# Design review: a nanobody against TsaE

The target is the tRNA threonylcarbamoyladenosine biosynthesis protein TsaE from Planctomycetaceae, possibly a single domain of it: MLEKQLNTFLANELETLKAGRFLGMSCQEPLIVLLSGQLGAGKTTLTRGIVEGLGGVIDDVSSPTFTLIHEYQARLSVYHLDTYRLKTSAEFFELGVDELLESEAVVLIEWPELVSEYLPADRLEIEIFHQPENTRELTAQATGPTACRVLEKWRELLRDP

The starting binder is a 119-residue nanobody: QVQLAETGGGLVQPGGARTLSCAASESVSSLVQTGWYRQAPGKPRELVAEINANGRTLYGDSLKGRFTISRDNAANTVNLQMNNLAPEDTALYYCNAVALRGGDYYNYWGQGTQVTVSS

Predicted starting complex, target first:
């Protein structure tokens, strides 16, 4: 029986980047990823890893807090969204996100709480928590069949021998 | 299936140097990523260094430039040059590789080679 949850410890920023890299390597089909965590928790570092694991260029990866949407070119296009500044879910859908959700892409949404109940159910929900000594804890939950396949592959790549 | 074989471990004096070598059962230039990890007794395994197919390298923070990873395509090895070794570097050192097979990524480990820095 495949587990729908993953929990891992991230000792530093490099490990956050590597966790993202393995997640990007695990994505062979379109996926919705919800990213939660406090400012500075490592969401953008994880996103850099994901873009790298998909074969993209990470130099331009940055938080889309002010621009709302960034697009990165990779094996699957990556749409990186931030809903922090939105006041309503209607504003989110005015961005044309429903078309992005139908595309051949990985759709990464930071601060997803305002919109999460309006998104497709099959997604990977990730939270990164600050921990002492500049470490992080990452938890993830898969809520549908595509996300479960990705999470299980991700777990395999993250596993120590 | 990628097989990885580490060599070069052993006993070394503090301040000394040592090169670890990892031979792969296929071309190291065709692997997506290769690297070295280490595990001291009672501690979690940690990244020492990695090198990707394009030759880009990444190092663990605690090493502060004492270690250098390189790929030797002629010998088909991935090497770790370790300088100014201290007792804290005593650990089992593992070779690691990521390969792409039929559209999927796979992560492989060697058996490890012990490096012991005497006091």
């Amino acid at each position: 029986m495949l587990e729908k949850q993953l929990n891992t410890f991230l000792a530093n920023e490099l490990e956050t980047l590597k966790a993202g890299r393995f997640l990007g390597m695990s994505c062979q089909e379109p996926l919705i990823v919800l990213l939660s965590g406090q400012l500075g928790a490592g969401k953008t570092t994880l996103t850099r890893g994901i873009v790298e694991g998909l074969g993209g260029v990470i130099d331009d990866v940055s938080s889309p807090t002010f621009t709302l949407i960034h697009e990165y070119q990779a094996r699957l296009s990556v749409y990186h969204l931030d809903t922090y500044r939105l006041k309503t879910s209607a504003e989110f859908f005015e961005l044309g996100v429903d078309e992005l959700l139908e595309s051949e892409a990985v759709v990464l949404i930071e601060w997803p709480e305002l919109v999460s109940e309006y998104l497709p159910a099959d997604r990977l929900e990730i939270e990164i928590f600050h921990q002492p000594e500049n470490t992080r804890e990452l938890t993830a939950q898969a809520t549908g069949p595509t996300a479960c396949r990705v999470l299980e592959k991700w777990r395999e790549l993250l596993r120590d021998p | 299936q990628v097989q990885l074989a580490e060599t070069g471990g052993g006993l070394v004096q503090p301040g000394g140097a040592r090169t670890l070598s990892c031979a792969a059962s296929e071309s190291v230039s065709s692997l997506v990523q290769t690297g070295w990890y280490r595990q001291a007794p009672g501690k979690p395994r940690e990244l020492v260094a990695e090198i990707n197919a394009n030759g880009r390298t990444l190092y663990g923070d605690s090493l502060k430039g004492r270690f250098t990873i390189s790929r030797d395509n002629a010998a088909n090895t991935v090497n770790l040059q370790m300088n100014n070794l201290a007792p804290e570097d005593t650990a089992l050192y593992y070779c690691n590789a990521v390969a792409l097979r039929g559209g999927d990524y796979y992560n492989y480990w060697g058996q490890g080679t012990q490096v012991t820095v005497s006091s």

Numbering runs sequentially along each chain and follows no antibody scheme. All structures and outcomes here are computed, not measured.

The site is largely helical, spanning target Leu14, Lys18, Arg21, Met25, Lys153 and Leu157, with Gln28 and Pro161 in loops. At the start, the binder's CDR1 and CDR2 meet Arg21, CDR3 covers Met25 and Leu157, and the framework touches Leu14, Lys18 and Pro161.

## Q33W and L100E

With Q33W and L100E included, the binder is predicted to outbind the starting design. In CDR1, Trp33 keeps Gln33's packing against target Arg21 but loses its hydrogen bond. CDR3 position 100 has no stable contact before or after. Target Lys153 trades a backbone hydrogen bond with binder Tyr105 for a salt bridge with Asp104. Neither change can be credited alone, and the pair becomes the current lead.

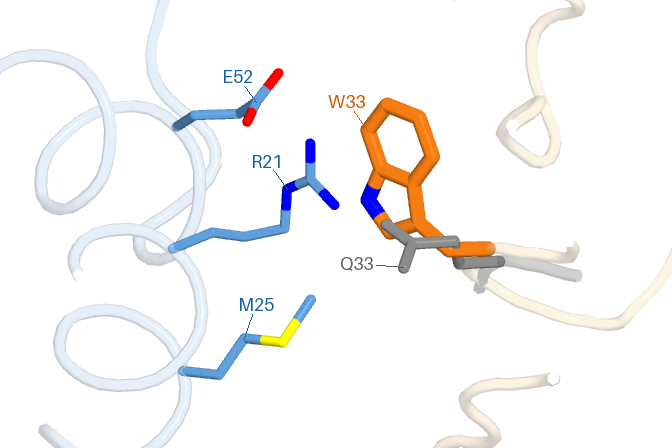
Q33W, with the old side chain gray, the new one orange, and target Arg21, Met25 and Glu52 blue. The close-ups each come from a single predicted structure, whose polar contacts are dashed; some don't hold up in repeat predictions, and the text doesn't count them.

## R56L and D104N

This candidate's predicted grip loosens sharply. In CDR2, Leu56 gives up Arg56's salt bridge to target Glu52 and its packing against Ile58. In CDR3, Asn104 only grazes target Gln28 and Lys153. Removing two charge pairs at once plausibly explains the drop.

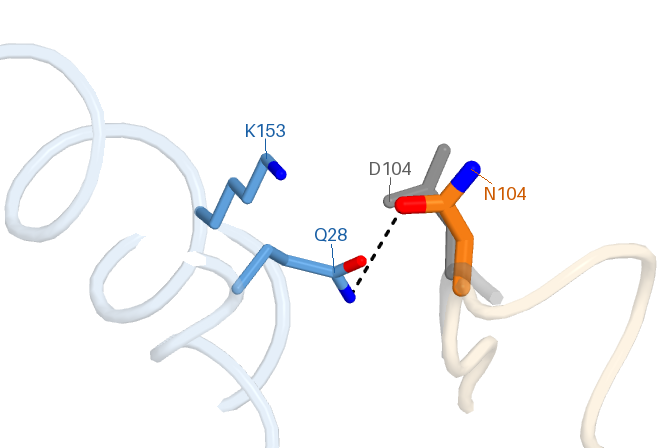
D104N beside target Gln28 and Lys153.

## W33F and Y105R

Modelled binding after W33F and Y105R is greatly reduced, and the binder cannot be placed reliably. The changes shrink the ring against target Arg21 and bring a charge to hydrophobic Met25 and Leu157. Either could contribute.

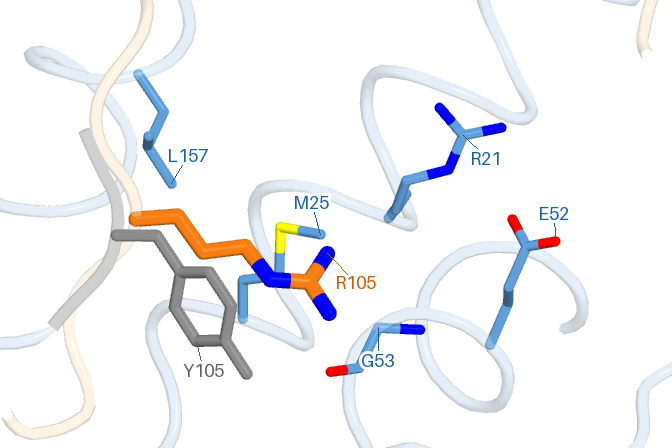
Y105R overlaid on the earlier pose, near target Arg21, Met25 and Leu157.

## G103H and N107L

As long as it carries these two CDR3 changes, the binder is expected to fall far short of the current lead. Gly103 hydrogen-bonds through its backbone to target Gln28, and Asn107 bonds to the backbone of target Leu157. Leucine's side chain cannot make the latter bond, though no dependable structure emerges to show the cause.

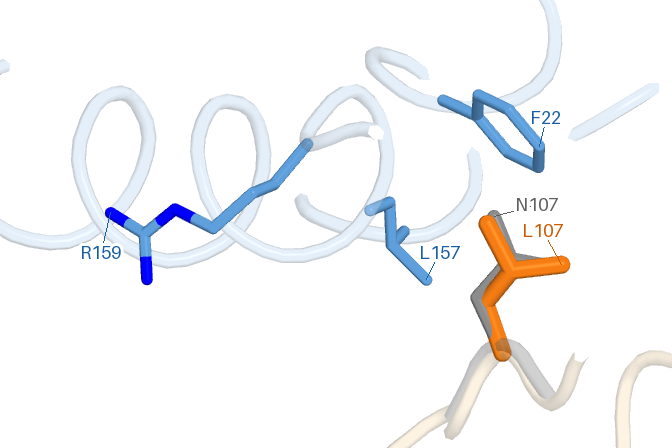
N107L overlaid on the earlier pose, near target Phe22, Leu157 and Arg159.

## R56H and Y106S

The computed hold on the target weakens greatly, leaving the binding mode uncertain. Histidine, shorter and mostly neutral, is unlikely to preserve Arg56's salt bridge to target Glu52. Serine also removes a CDR3 ring that brushes target Leu157.

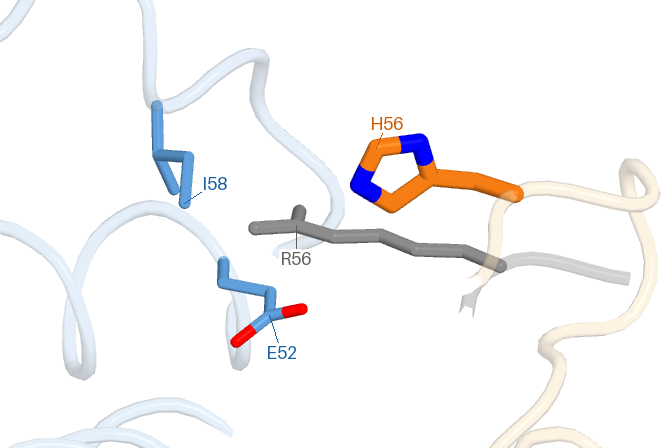
R56H beside target Glu52 and Ile58.

## Y105W and N107L

Predicted binding after this pair is much reduced, with no trustworthy placement. Tryptophan may be too large where Tyr105 rests on target Met25 and Leu157, but leucine again removes Asn107's hydrogen-bonding group, so the cause is unresolved.

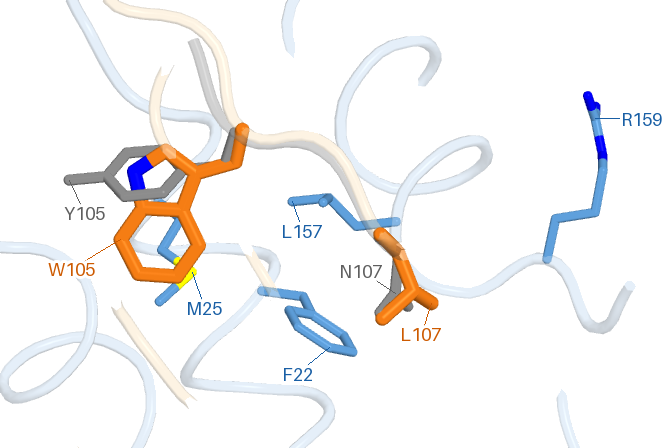
Y105W and N107L overlaid on the earlier pose, near target Phe22, Met25 and Leu157.

## D104E and Y105D

With both changes, the binder is predicted to trail the current lead badly, and its new contacts cannot be established. Glu104 retains the charge that pairs with target Lys153, whereas Asp105 offers an acid to hydrophobic Met25 and Leu157, making it the likelier liability.

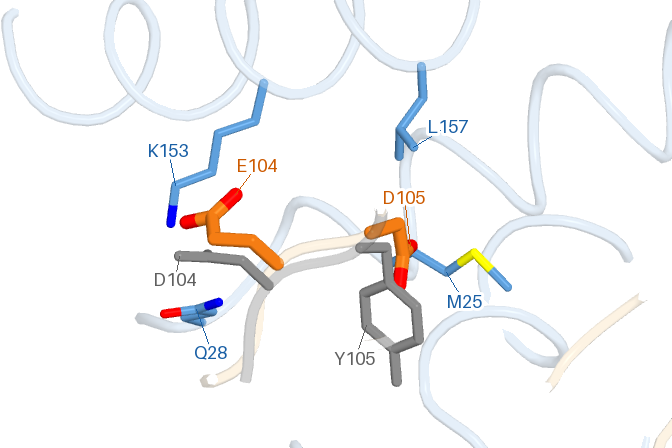
Y105D and D104E overlaid on the earlier pose, near target Met25, Lys153 and Leu157.

## W33S and G103N

The modelled grip slackens severely, and no clear binding mode remains. Serine is probably too small to replace Trp33 against target Arg21, while asparagine may restrict the backbone where Gly103 meets target Gln28.

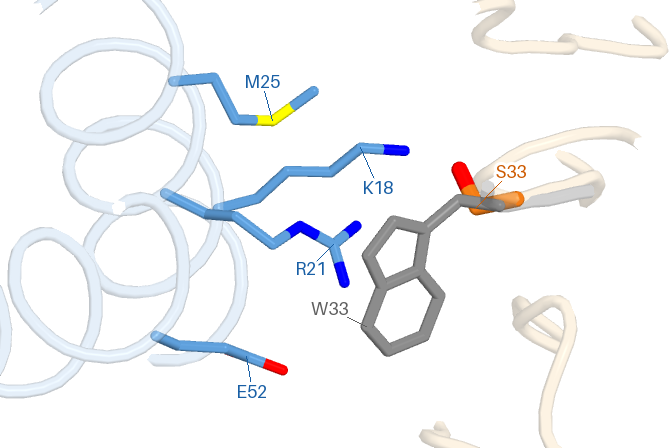
W33S beside target Lys18, Arg21, Met25 and Glu52.

## E50S and Y105F

Computed binding after these changes falls steeply, without a reliable structure. Ser50 in CDR2 lacks the charge that pairs Glu50 with target Arg21. Phe105 keeps a ring suited to target Met25 and Leu157 but drops the hydroxyl. The missing charge is a plausible cause, though it is not isolated.

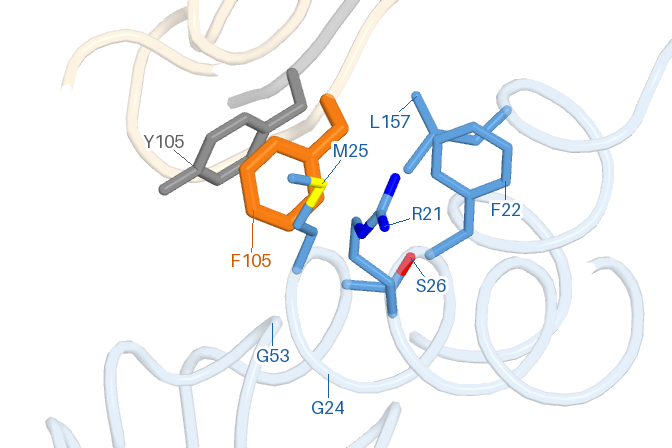
Y105F overlaid on the earlier pose, near target Phe22, Met25 and Leu157.

## Y59D and Y106R

A binder carrying this pair is expected to lag far behind the current lead. Before and after, CDR2 position 59 only skims target Leu14, as position 106 does Leu157. Binder Asp61 now sits near target Glu13, so repulsion between acids may contribute.

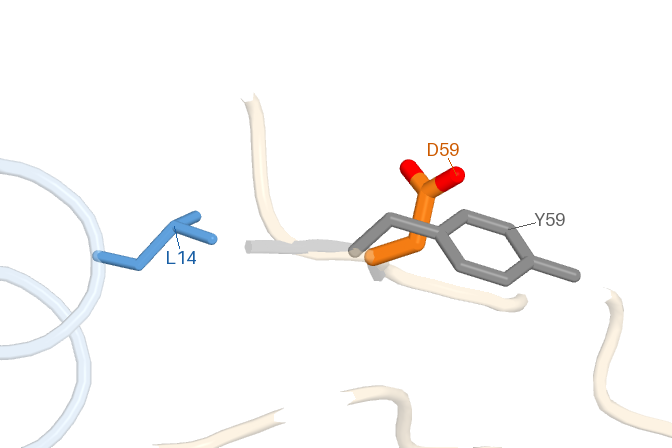
Y59D beside target Leu14.

## W33D

The predicted grip of the W33D candidate tightens. Where tryptophan only leans on target Arg21, aspartate forms a salt bridge, suggesting that complementary charge is worth more here than bulk. In the framework, Leu47 gains backbone hydrogen bonds to target Asn12 and Glu15 and packs against the latter, while Tyr37 loses its bond to target Lys18. This becomes the current lead.

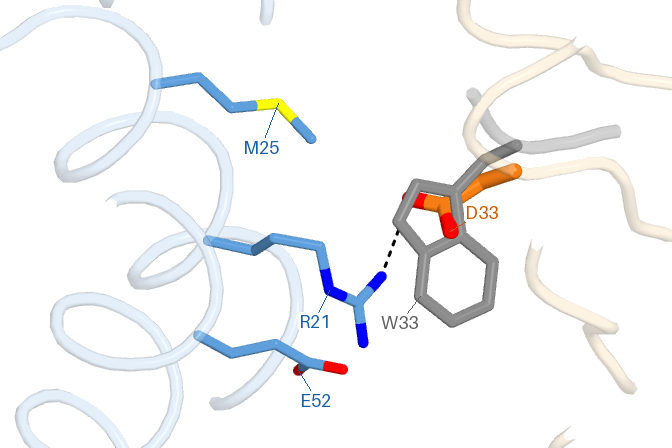
W33D beside target Arg21, Met25 and Glu52.

## A53S and D104E

Predicted binding after A53S and D104E is essentially unchanged, and neither is kept. CDR2 position 53 makes no lasting contact either way, and Glu104 preserves the salt bridge to target Lys153. This supports suspecting Y105D in the earlier pairing with D104E.

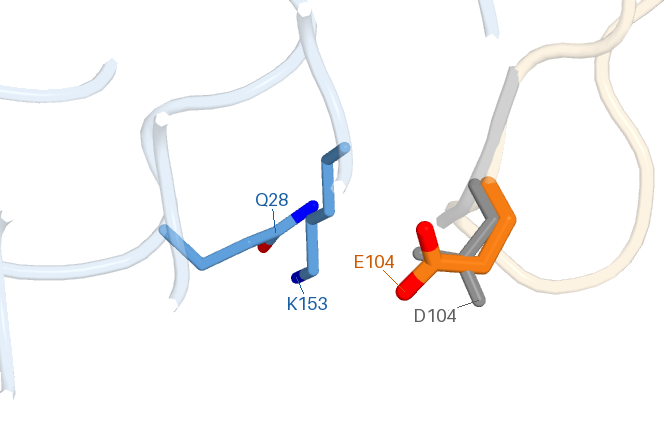
D104E beside target Gln28 and Lys153.

## E50I and Y105H

With these changes included, the binder is predicted to underperform the current lead by a wide margin. Ile50 replaces salt bridges to target Lys18 and Arg21 with packing against Leu14 and Lys18, while His105 still covers target Met25 and Leu157. Binder Asp33 picks up a salt bridge to target Lys18, but binder Asn96 loses its hydrogen bond there. The new contacts apparently cannot replace Glu50's charge, although histidine may share the blame.

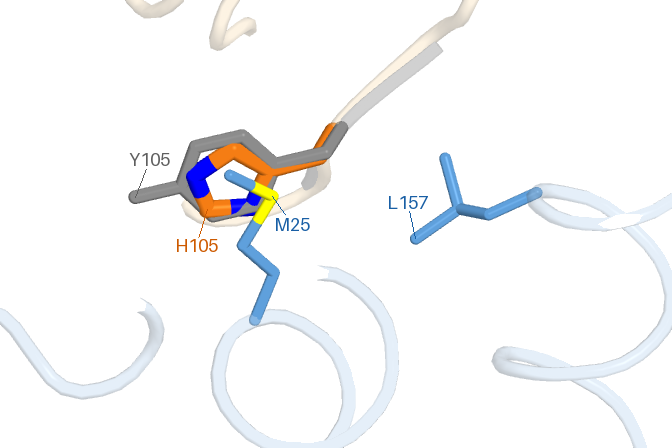
Y105H beside target Met25 and Leu157.

## Y106R

The modelled grip loosens with Y106R alone. Tyrosine and arginine both make only glancing contact with target Leu157, so the contacts do not explain the loss.

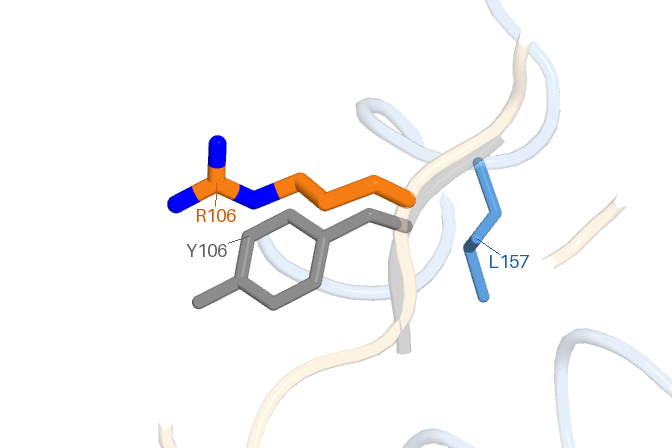
Y106R beside target Leu157.

## V98T and A99G

Computed binding after these CDR3 changes improves, and both enter the current lead. Thr98 lies against target Phe22 and Met25 just as valine does, and position 99 still has no stable contact. Binder Asn107 gains packing against target Phe22, while Asp104 loses its salt bridge to target Lys153. The loop may settle more favorably, but the two contributions cannot be separated.

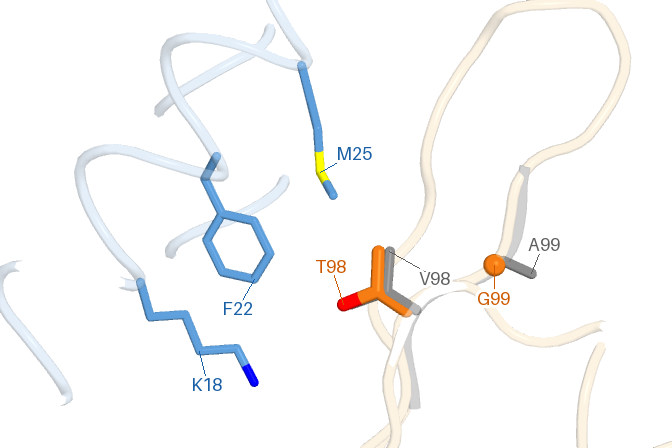
V98T and A99G near target Lys18, Phe22 and Met25.

## L58I and G103L

As long as both are present, the binder is expected to fall well below the current lead. Ile58 in CDR2 still touches target Leu14, and Leu103 keeps the backbone bond to target Gln28. Binder Leu47 loses its bond to target Asn12, but contacts with Lys18 and Lys153 are gained. These shifts do not readily explain so large a drop.

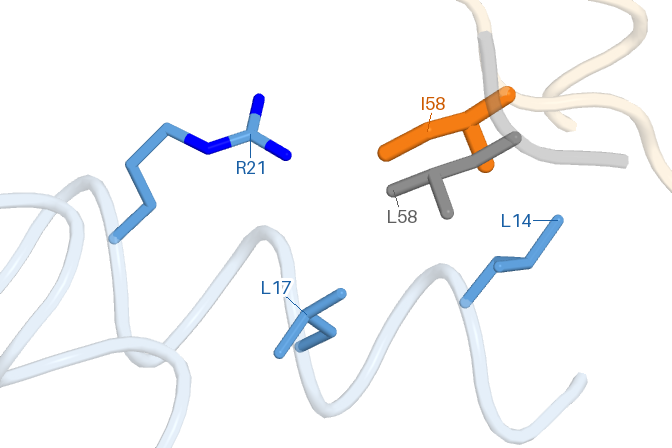
L58I beside target Leu14, Leu17 and Arg21.

## D33T

The predicted hold weakens drastically with D33T, and the complex no longer has a dependable arrangement. Threonine cannot form Asp33's salt bridge to target Arg21, which again points to the value of an acid here.

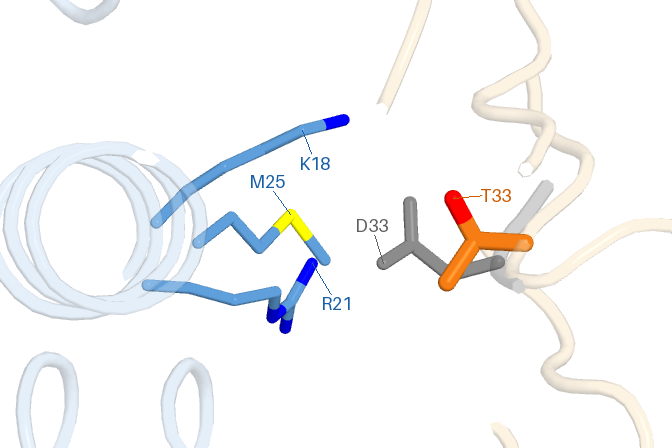
D33T beside target Lys18, Arg21 and Met25.

## D33S and T98V

Modelled binding after D33S and T98V is far lower. Ser33 loses touch with target Arg21, and Val98 contacts target Phe22 but not Met25. Binder Leu47 and Asn107 also shed contacts. Given D33T, the missing acid is probably a major cause.

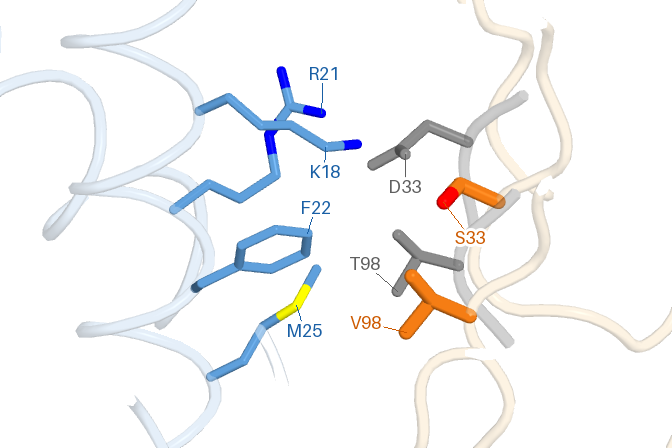
T98V and D33S near target Arg21, Phe22 and Met25.

## The final design and what the site favors

The best design carries Q33D, V98T, A99G and L100E and is predicted to bind far better than the start, with a confidently modelled interface: QVQLAETGGGLVQPGGARTLSCAASESVSSLVDTGWYRQAPGKPRELVAEINANGRTLYGDSLKGRFTISRDNAANTVNLQMNNLAPEDTALYYCNATGERGGDYYNYWGQGTQVTVSS

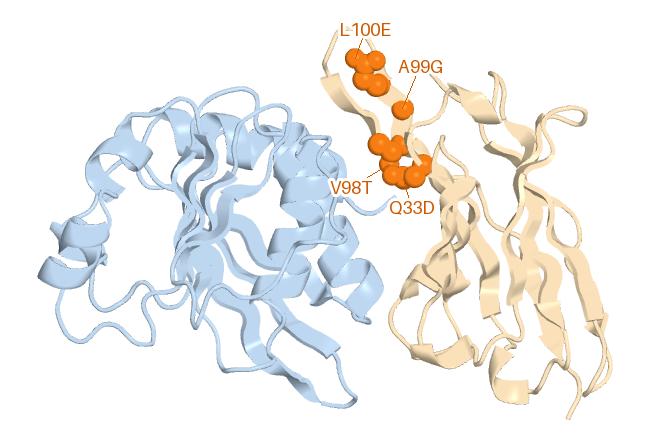
The final complex, with the target pale blue, the binder pale orange and side chains that differ from the start as orange spheres.

The predictions favor acids at binder positions 33 and 50, facing target Arg21. Single changes support Asp33, whereas the case for Glu50 rests on paired ones. Binder Arg56 pairs with target Glu52 and looks worth keeping, but the salt bridge to target Lys153 appears dispensable.

In CDR3, they favor Thr98, alongside Gly99, against target Phe22 and Met25, and Tyr105 over Met25 and Leu157. Binder Gly103 and Asn107 supply hydrogen bonds to target Gln28 and the Leu157 backbone. Binder Leu47 and Leu58 give target Leu14 hydrophobic cover, while framework Arg45 and Trp109 rest against target Pro161.

The predictions argue against small neutral residues at binder position 33 and arginine at 106. Every candidate that replaces Glu50, Arg56, Gly103, Tyr105 or Asn107 also fares far worse, although always with a second change present.